# Substitutions in a minibinder against an Acetobacter chemotaxis protein methyltransferase

The starting design was a 91-residue minibinder, modelled against helices and loops of the Acetobacter chemotaxis protein methyltransferase.

Target sequence: MITLAEQNLSGGDIPYDESDFNNIRNILKEKSGISLSASKKPLVYSRLSRRVRLCSLPDFRSYVSFVNSPAGSEEQLCMIDALTTNVTNFFREKHHFEHFSQIVMPEIIRRAERGEKVRIWSSACSSGQEPFSIAMTILDSFPKANNYNIKILATDISFEMIDFCRRGVYSLKETESIPDNFLKKWSRKTGNEIHFSDDLKELVSFKNLNLLKPWPMQCQFISIFCRNVAIYFDRDTQNMLWRRLSDALLPGGYLYIGHSEKIAPEIVPDITPCGCPTTYRKDI

Starting design: MLLRLRHRRHRVEIEAKRSLEDLTPEELVLQLIRGFGAIKYVPDEEARRIGAERLAALLRAMGASKARIEVEGKRYVVRMDEEGNIRIEEE

Folding the sequences together gives this model.
């Protein structure tokens, strides 16, 4: 009988029960702050079944045991990545970059020309479209930006995403939302790949960071982008994150959040909506 | 030849007669750590058997009978005998 064990190893159904789902859900909540509802049990199977097979484990029970063990620490990161990966585009929510160019860039230039440190934070950068979109906006407005103390801090919980971002190499399909003149200025085409210039990459510092843990940096930012990641956190975690981000902003700085997100005034009273959707300004 | 491989906090040393064309050094470390972890930390007997088979296959393909593995500051020696049986000892 070509058996249940052979099915599990050759891509058939992998044994998976409610206890396995709950264990994975608890790990994800503890390590990333993301809350999965019970209805997500099939999604977890779909996202992780390949990883269980790659680990050569016969069932999800064994996978959970491995992920919780000292030898499974790298796989735990991959599991979180597989459950949290988002698709994004360059210049996603274009109105934020228009506001940044029109409202924030003049102050960036003024501070930079006085010799001040200027920092922008892309706090959940995923595969890097956001921080590179910020960098292109900076260079378009201020071509000499690399001569000044200007850096974008780009962070993500996924080591794999950070490693990808540092290469600065995308497929043609992935870059179709970038204006042609920006591609001509700050990239070169090699076969089916787009390679960002050293000038563009120089503006961005990529670091691994968990938003829900203490942050090692002490600087304050002229602007923070925290878009489309908070939706994975429960309400209490979101509110704590909003308060911490506001504390990290300079007076008069701007916080950009995702289109489906909103900050209640009583939660963070020192930031207020401005005329741009999902954009908040910290009190002077 | 002595291969000293590292992936993040995991270290592996193998005295190998040949390299594997199909795997990068990072992939090799990951495969070795997965087999080791299944044997050491997973209580399921089928998972342990599969892990042992994977370790034996990797060692045999490299012409090696021994690997040193470091996980969380602890050191282990993985040995394969002539029959392909895997034994793990803390160093």

On the binder's first helix, Ile33, Phe36 and Tyr41 met the target's Ser69–Ala71 loop, while Arg34 reached target Cys55, Phe66 and Glu75. Binder Val42 rested on a target helix, the binder's second helix lay by target Pro58, and binder Arg8 paired with target Glu74. All structures and effects on binding were computed with a model, not measured.

## 1. Ile33 to Glu, Val42 to Glu and Arg54 to His

In the parent, Ile33 touched target Ala71, Val42 lay against target Ser62, Ser65 and Phe66, and Arg54 grazed target Ser56. The triple mutant was expected to be a far weaker binder and could not be placed reliably. Charging two nonpolar contact residues was a plausible cause, although no substitution was isolated.

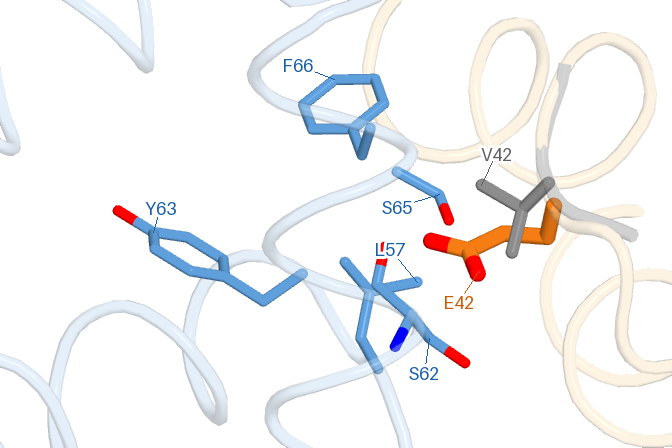
Val42 to Glu laid onto the parent's pose near target Ser62, Ser65 and Phe66, with the old side chain gray, the new one orange and target residues blue. Dashes in these pictures mark polar contacts in a single prediction; only those that persist from model to model count as bonds in the text.

## 2. Tyr41 to His

Binder Tyr41 spanned target Ser69, Pro70 and Ala71. Histidine was predicted to be strongly deleterious, leaving the binding mode uncertain. Its smaller, more polar ring probably covered this loop less well.

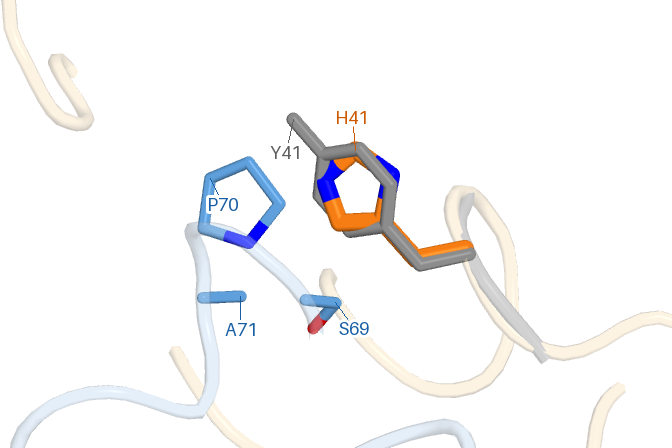
Tyr41 to His on the parent's pose, beside target Ser69, Pro70 and Ala71.

## 3. Ala47 to Thr

Ala47, on the binder's second helix, sat against target Pro58. The calculation heavily disfavored threonine and gave no dependable complex. A β-branched side chain may have crowded the proline or destabilized the helix.

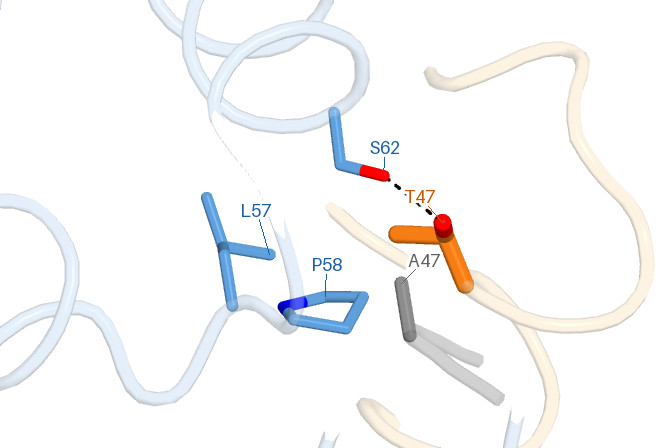
Ala47 to Thr, with target Leu57, Pro58 and Ser62.

## 4. Arg8 to Lys, Phe36 to His and Ala47 to Asn

Binder Arg8 formed a salt bridge with target Glu74, while Phe36 and Ala47 touched target Ala71 and Pro58, respectively. Together, the substitutions were expected to reduce affinity sharply. No trustworthy arrangement emerged, and the causes could not be separated, though enlarging Ala47 may again have contributed.

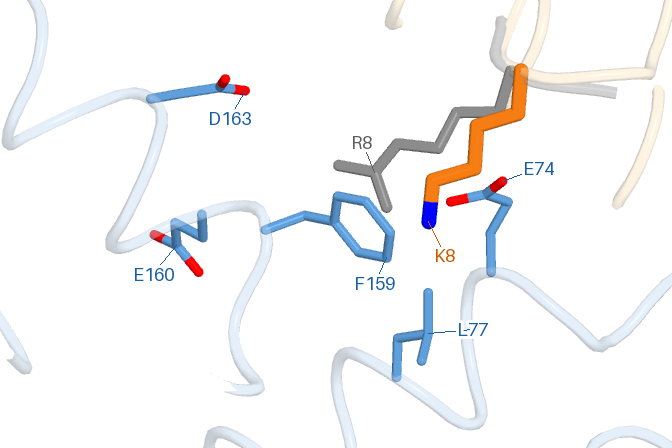
Arg8 to Lys on the parent's pose, near target Glu74, Leu77 and Phe159.

## 5. Val42 to Asp

From a binder loop, Val42 contacted target Ser62, Ser65 and Phe66. The aspartate mutant was expected to be a much weaker binder, and its position was unresolved. It likely lost valine's nonpolar fit against Phe66 and added a charge that was costly to bury.

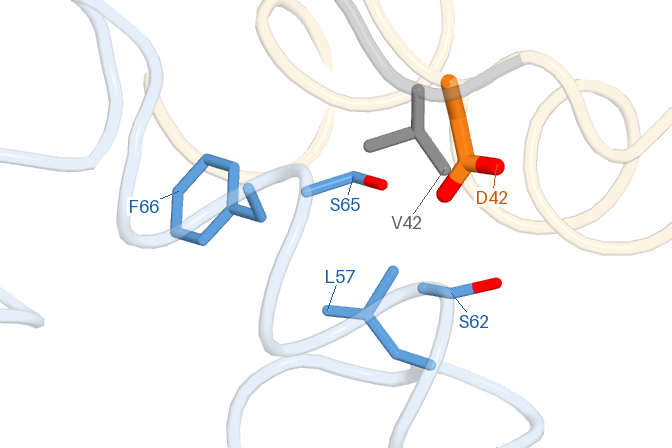
Val42 to Asp on the parent's pose, facing target Ser62, Ser65 and Phe66.

## 6. Arg34 to Tyr

Binder Arg34 lay against target Cys55 and Phe66, hydrogen-bonded to the Leu54 backbone and formed a salt bridge with Glu75, while sitting near the target's Arg51. Tyrosine was favored by the calculation, and this mutant became the parent.

Tyr34 nestled against target Leu54, Cys55 and Phe66. Aromatic packing and relief of repulsion from Arg51 apparently outweighed the lost polar bonds. Elsewhere, binder Arg9 gained a salt bridge to target Glu74, while His7 and His10 lost their respective contacts with target Glu74 and Ala71.

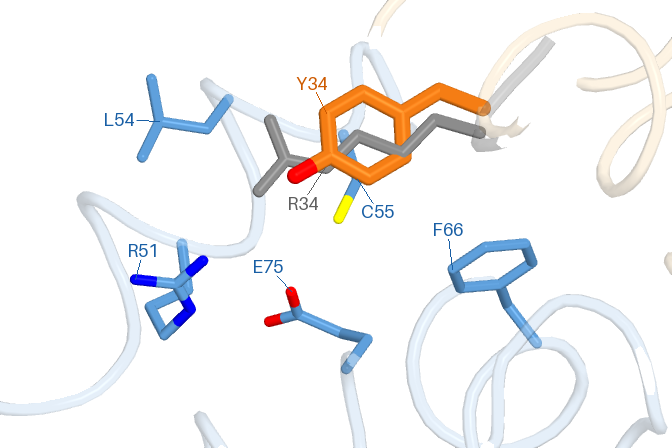
Arg34 to Tyr, among target Arg51, Leu54, Cys55, Phe66 and Glu75.

## 7. His10 to Phe, Gln31 to Glu and Glu46 to Lys

In the new parent, His10 touched target Glu74, Gln31 brushed target Leu54, and Glu46 leaned on target Pro58. The combination was predicted to be beneficial, and all three substitutions were carried forward.

Phe10 settled on target Ala71, Lys46 kept the Pro58 contact, and Glu31 had no consistent partner. Binder Leu30 now met target Glu74, and Tyr34 hydrogen-bonded to the side chain and backbone of target Glu75. The Arg9 salt bridge disappeared, as did the contacts of Tyr34 with target Leu54 and Val42 with target Ser65. Better nonpolar cover of Ala71 may have helped, but no single substitution could be credited.

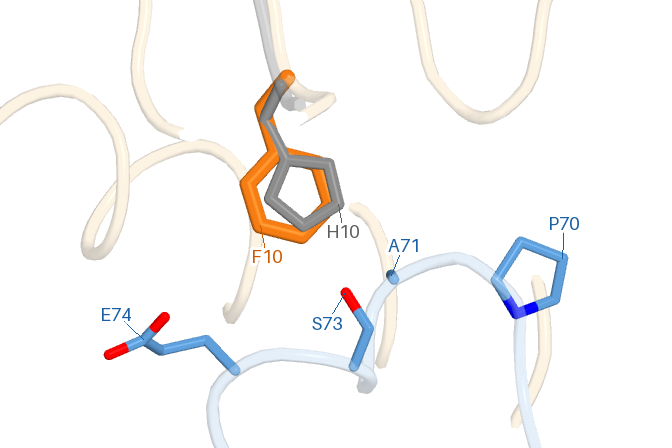
His10 to Phe, with the old binder laid onto the new pose, near target Pro70, Ala71 and Glu74.

## 8. Ile33 to Lys

Ile33, on the binder's first helix, rested on target Ala71. Lysine was expected to reduce affinity greatly, and the model found no convincing placement. A flexible, charged side chain probably made a poor partner for the alanine's methyl group, despite the target glutamates nearby.

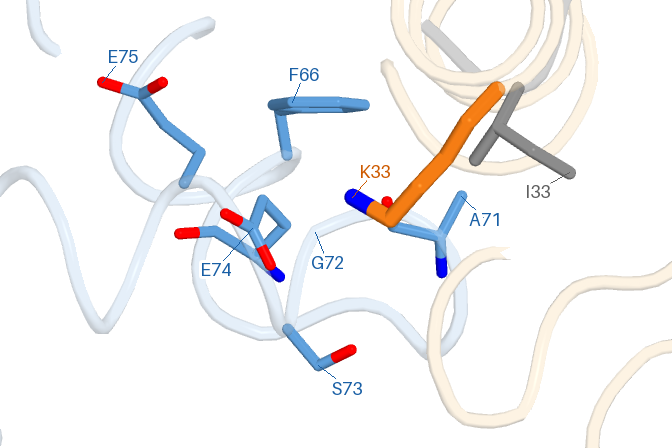
Ile33 to Lys on the parent's pose, near target Ala71, Glu74 and Glu75.

## 9. Thr24 to Tyr, Ile50 to Gln and Arg54 to Ser

Binder Thr24 made no lasting target contact, Ile50 only skimmed target Ser56, and Arg54 lay on Ser56 while hydrogen-bonding to the target's Cys55 backbone. This mutant was strongly disfavored by the calculation and lacked a well-defined complex. Losing arginine's reach was one possible reason, though the other substitutions could also have mattered.

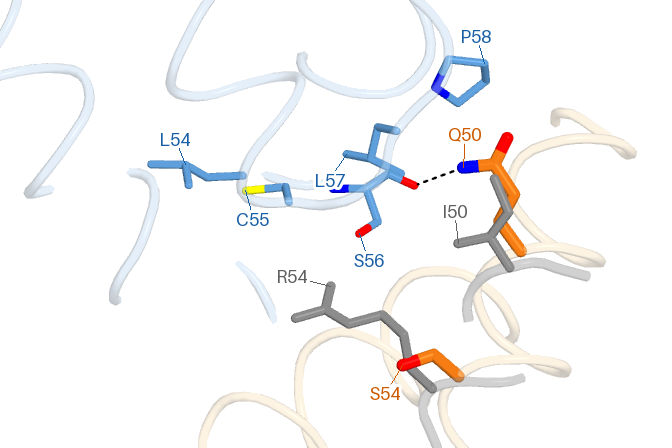
Arg54 to Ser and Ile50 to Gln, along target Leu54 to Pro58.

## 10. Tyr41 to Ile

Binder Tyr41 still covered target Ser69, Pro70 and Ala71. Isoleucine was predicted to be highly deleterious, with no reliable docking. Together with the histidine result, this suggested that neither hydrophobicity nor a small ring could replace tyrosine's broad face against proline.

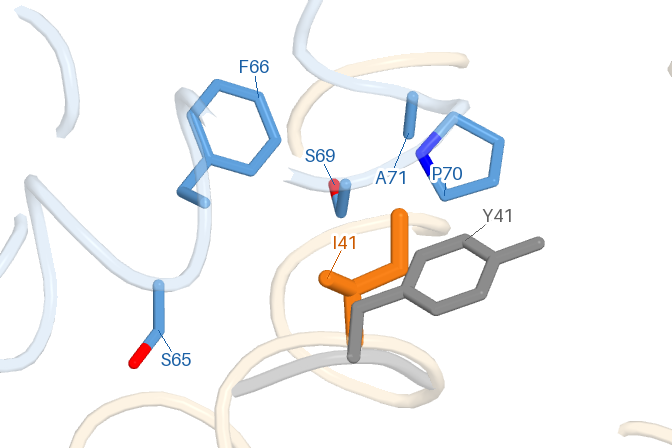
Tyr41 to Ile on the parent's pose, by target Ser69, Pro70 and Ala71.

## 11. Ile50 to Met

Ile50, on the binder's second helix, made only marginal contact with target Ser56. Methionine was expected to enhance affinity and was retained in the parent. It extended along target Ser56, Leu57 and Pro58, and binder Val42 regained target Ser65. The longer, unbranched chain probably filled space that isoleucine could not reach.

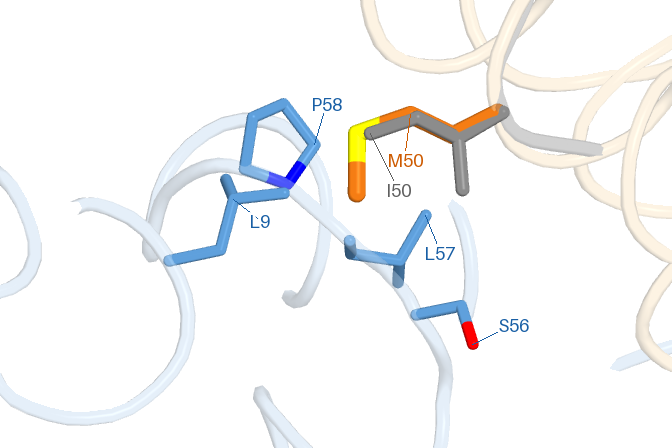
Ile50 to Met, with the old binder laid onto the new pose, beside target Ser56, Leu57 and Pro58.

## 12. Val42 to Ala

In this parent, Val42 sat against target Ser62, Ser65 and Phe66. Alanine was expected to give a far weaker binder, whose placement remained uncertain. Since no charge was introduced, the site appeared to need valine's bulk as well as its nonpolar character.

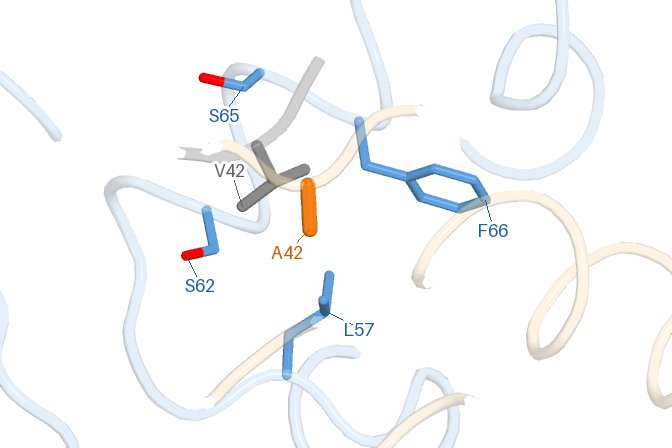
Val42 to Ala, with target Leu57, Ser62, Ser65 and Phe66.

## 13. Asp44 to Ser

Asp44, in a binder loop, lay near the similarly charged target Asp59. Serine was predicted to be roughly neutral and was not kept. It made only glancing contact with target Pro58 and Ser62. The repulsion it removed may have been weak, perhaps screened by solvent.

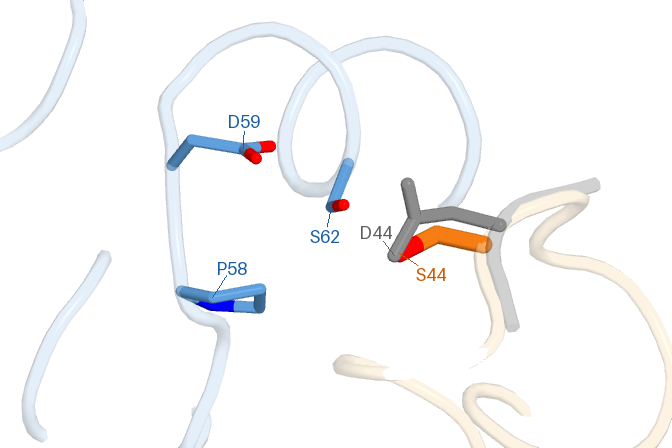
Asp44 to Ser, near target Pro58, Asp59 and Ser62.

## 14. Phe10 to Asp, Tyr41 to Phe and Asp44 to Ala

Binder Phe10 touched target Ala71, Tyr41 covered the same loop, and Asp44 neighbored target Asp59. The calculation disfavored the mutant by a wide margin and produced no credible complex. A charge beside Ala71 or loss of the tyrosine hydroxyl might explain this, but the three effects were inseparable.

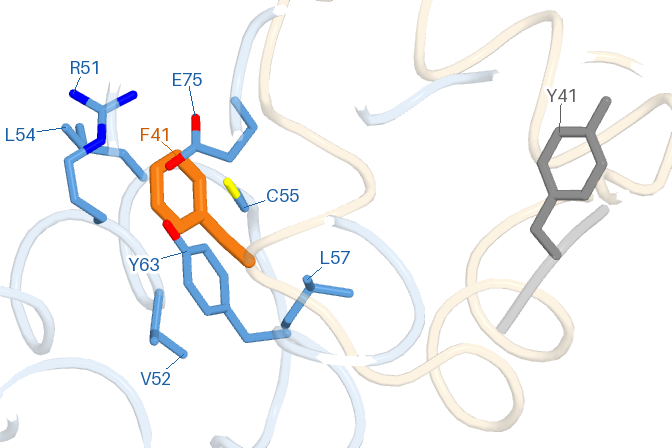
Tyr41 to Phe, shown with target Arg51, Leu54, Cys55 and Glu75.

## The best design and what the target wants

The best design was mutant 11, carrying His10 to Phe, Gln31 to Glu, Arg34 to Tyr, Glu46 to Lys and Ile50 to Met. It was expected to be a much stronger binder than the starting design, and its interface was predicted with confidence.

Final design: MLLRLRHRRFRVEIEAKRSLEDLTPEELVLELIYGFGAIKYVPDEKARRMGAERLAALLRAMGASKARIEVEGKRYVVRMDEEGNIRIEEE

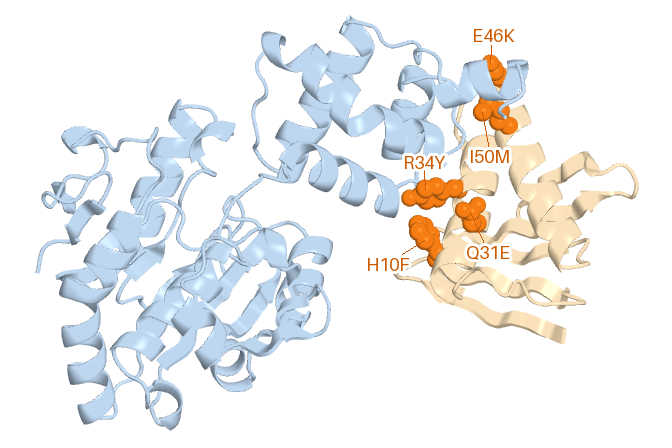
The final complex, with the target pale blue, the binder pale orange and side chains that differ from the start as orange spheres.

The predictions favored close, largely nonpolar packing in three areas. At the target's Ser69–Ala71 loop, they preferred a broad aromatic Tyr41 and a hydrophobic Ile33, with Phe10 supported only in combination. Around target Phe66, they favored the nonpolar bulk of Val42 and the ring of Tyr34, which could also hydrogen-bond to target Glu75. Along target Ser56–Pro58, they favored a small Ala47 and a long, flexible Met50. Binder Arg8 and Arg54 supplied polar contacts, though neither was tested alone.

The calculations argued against lysine at binder position 33, an acidic or smaller residue at 42, histidine or isoleucine at 41, and added bulk at 47. Simply removing the like charge at position 44 brought no predicted gain.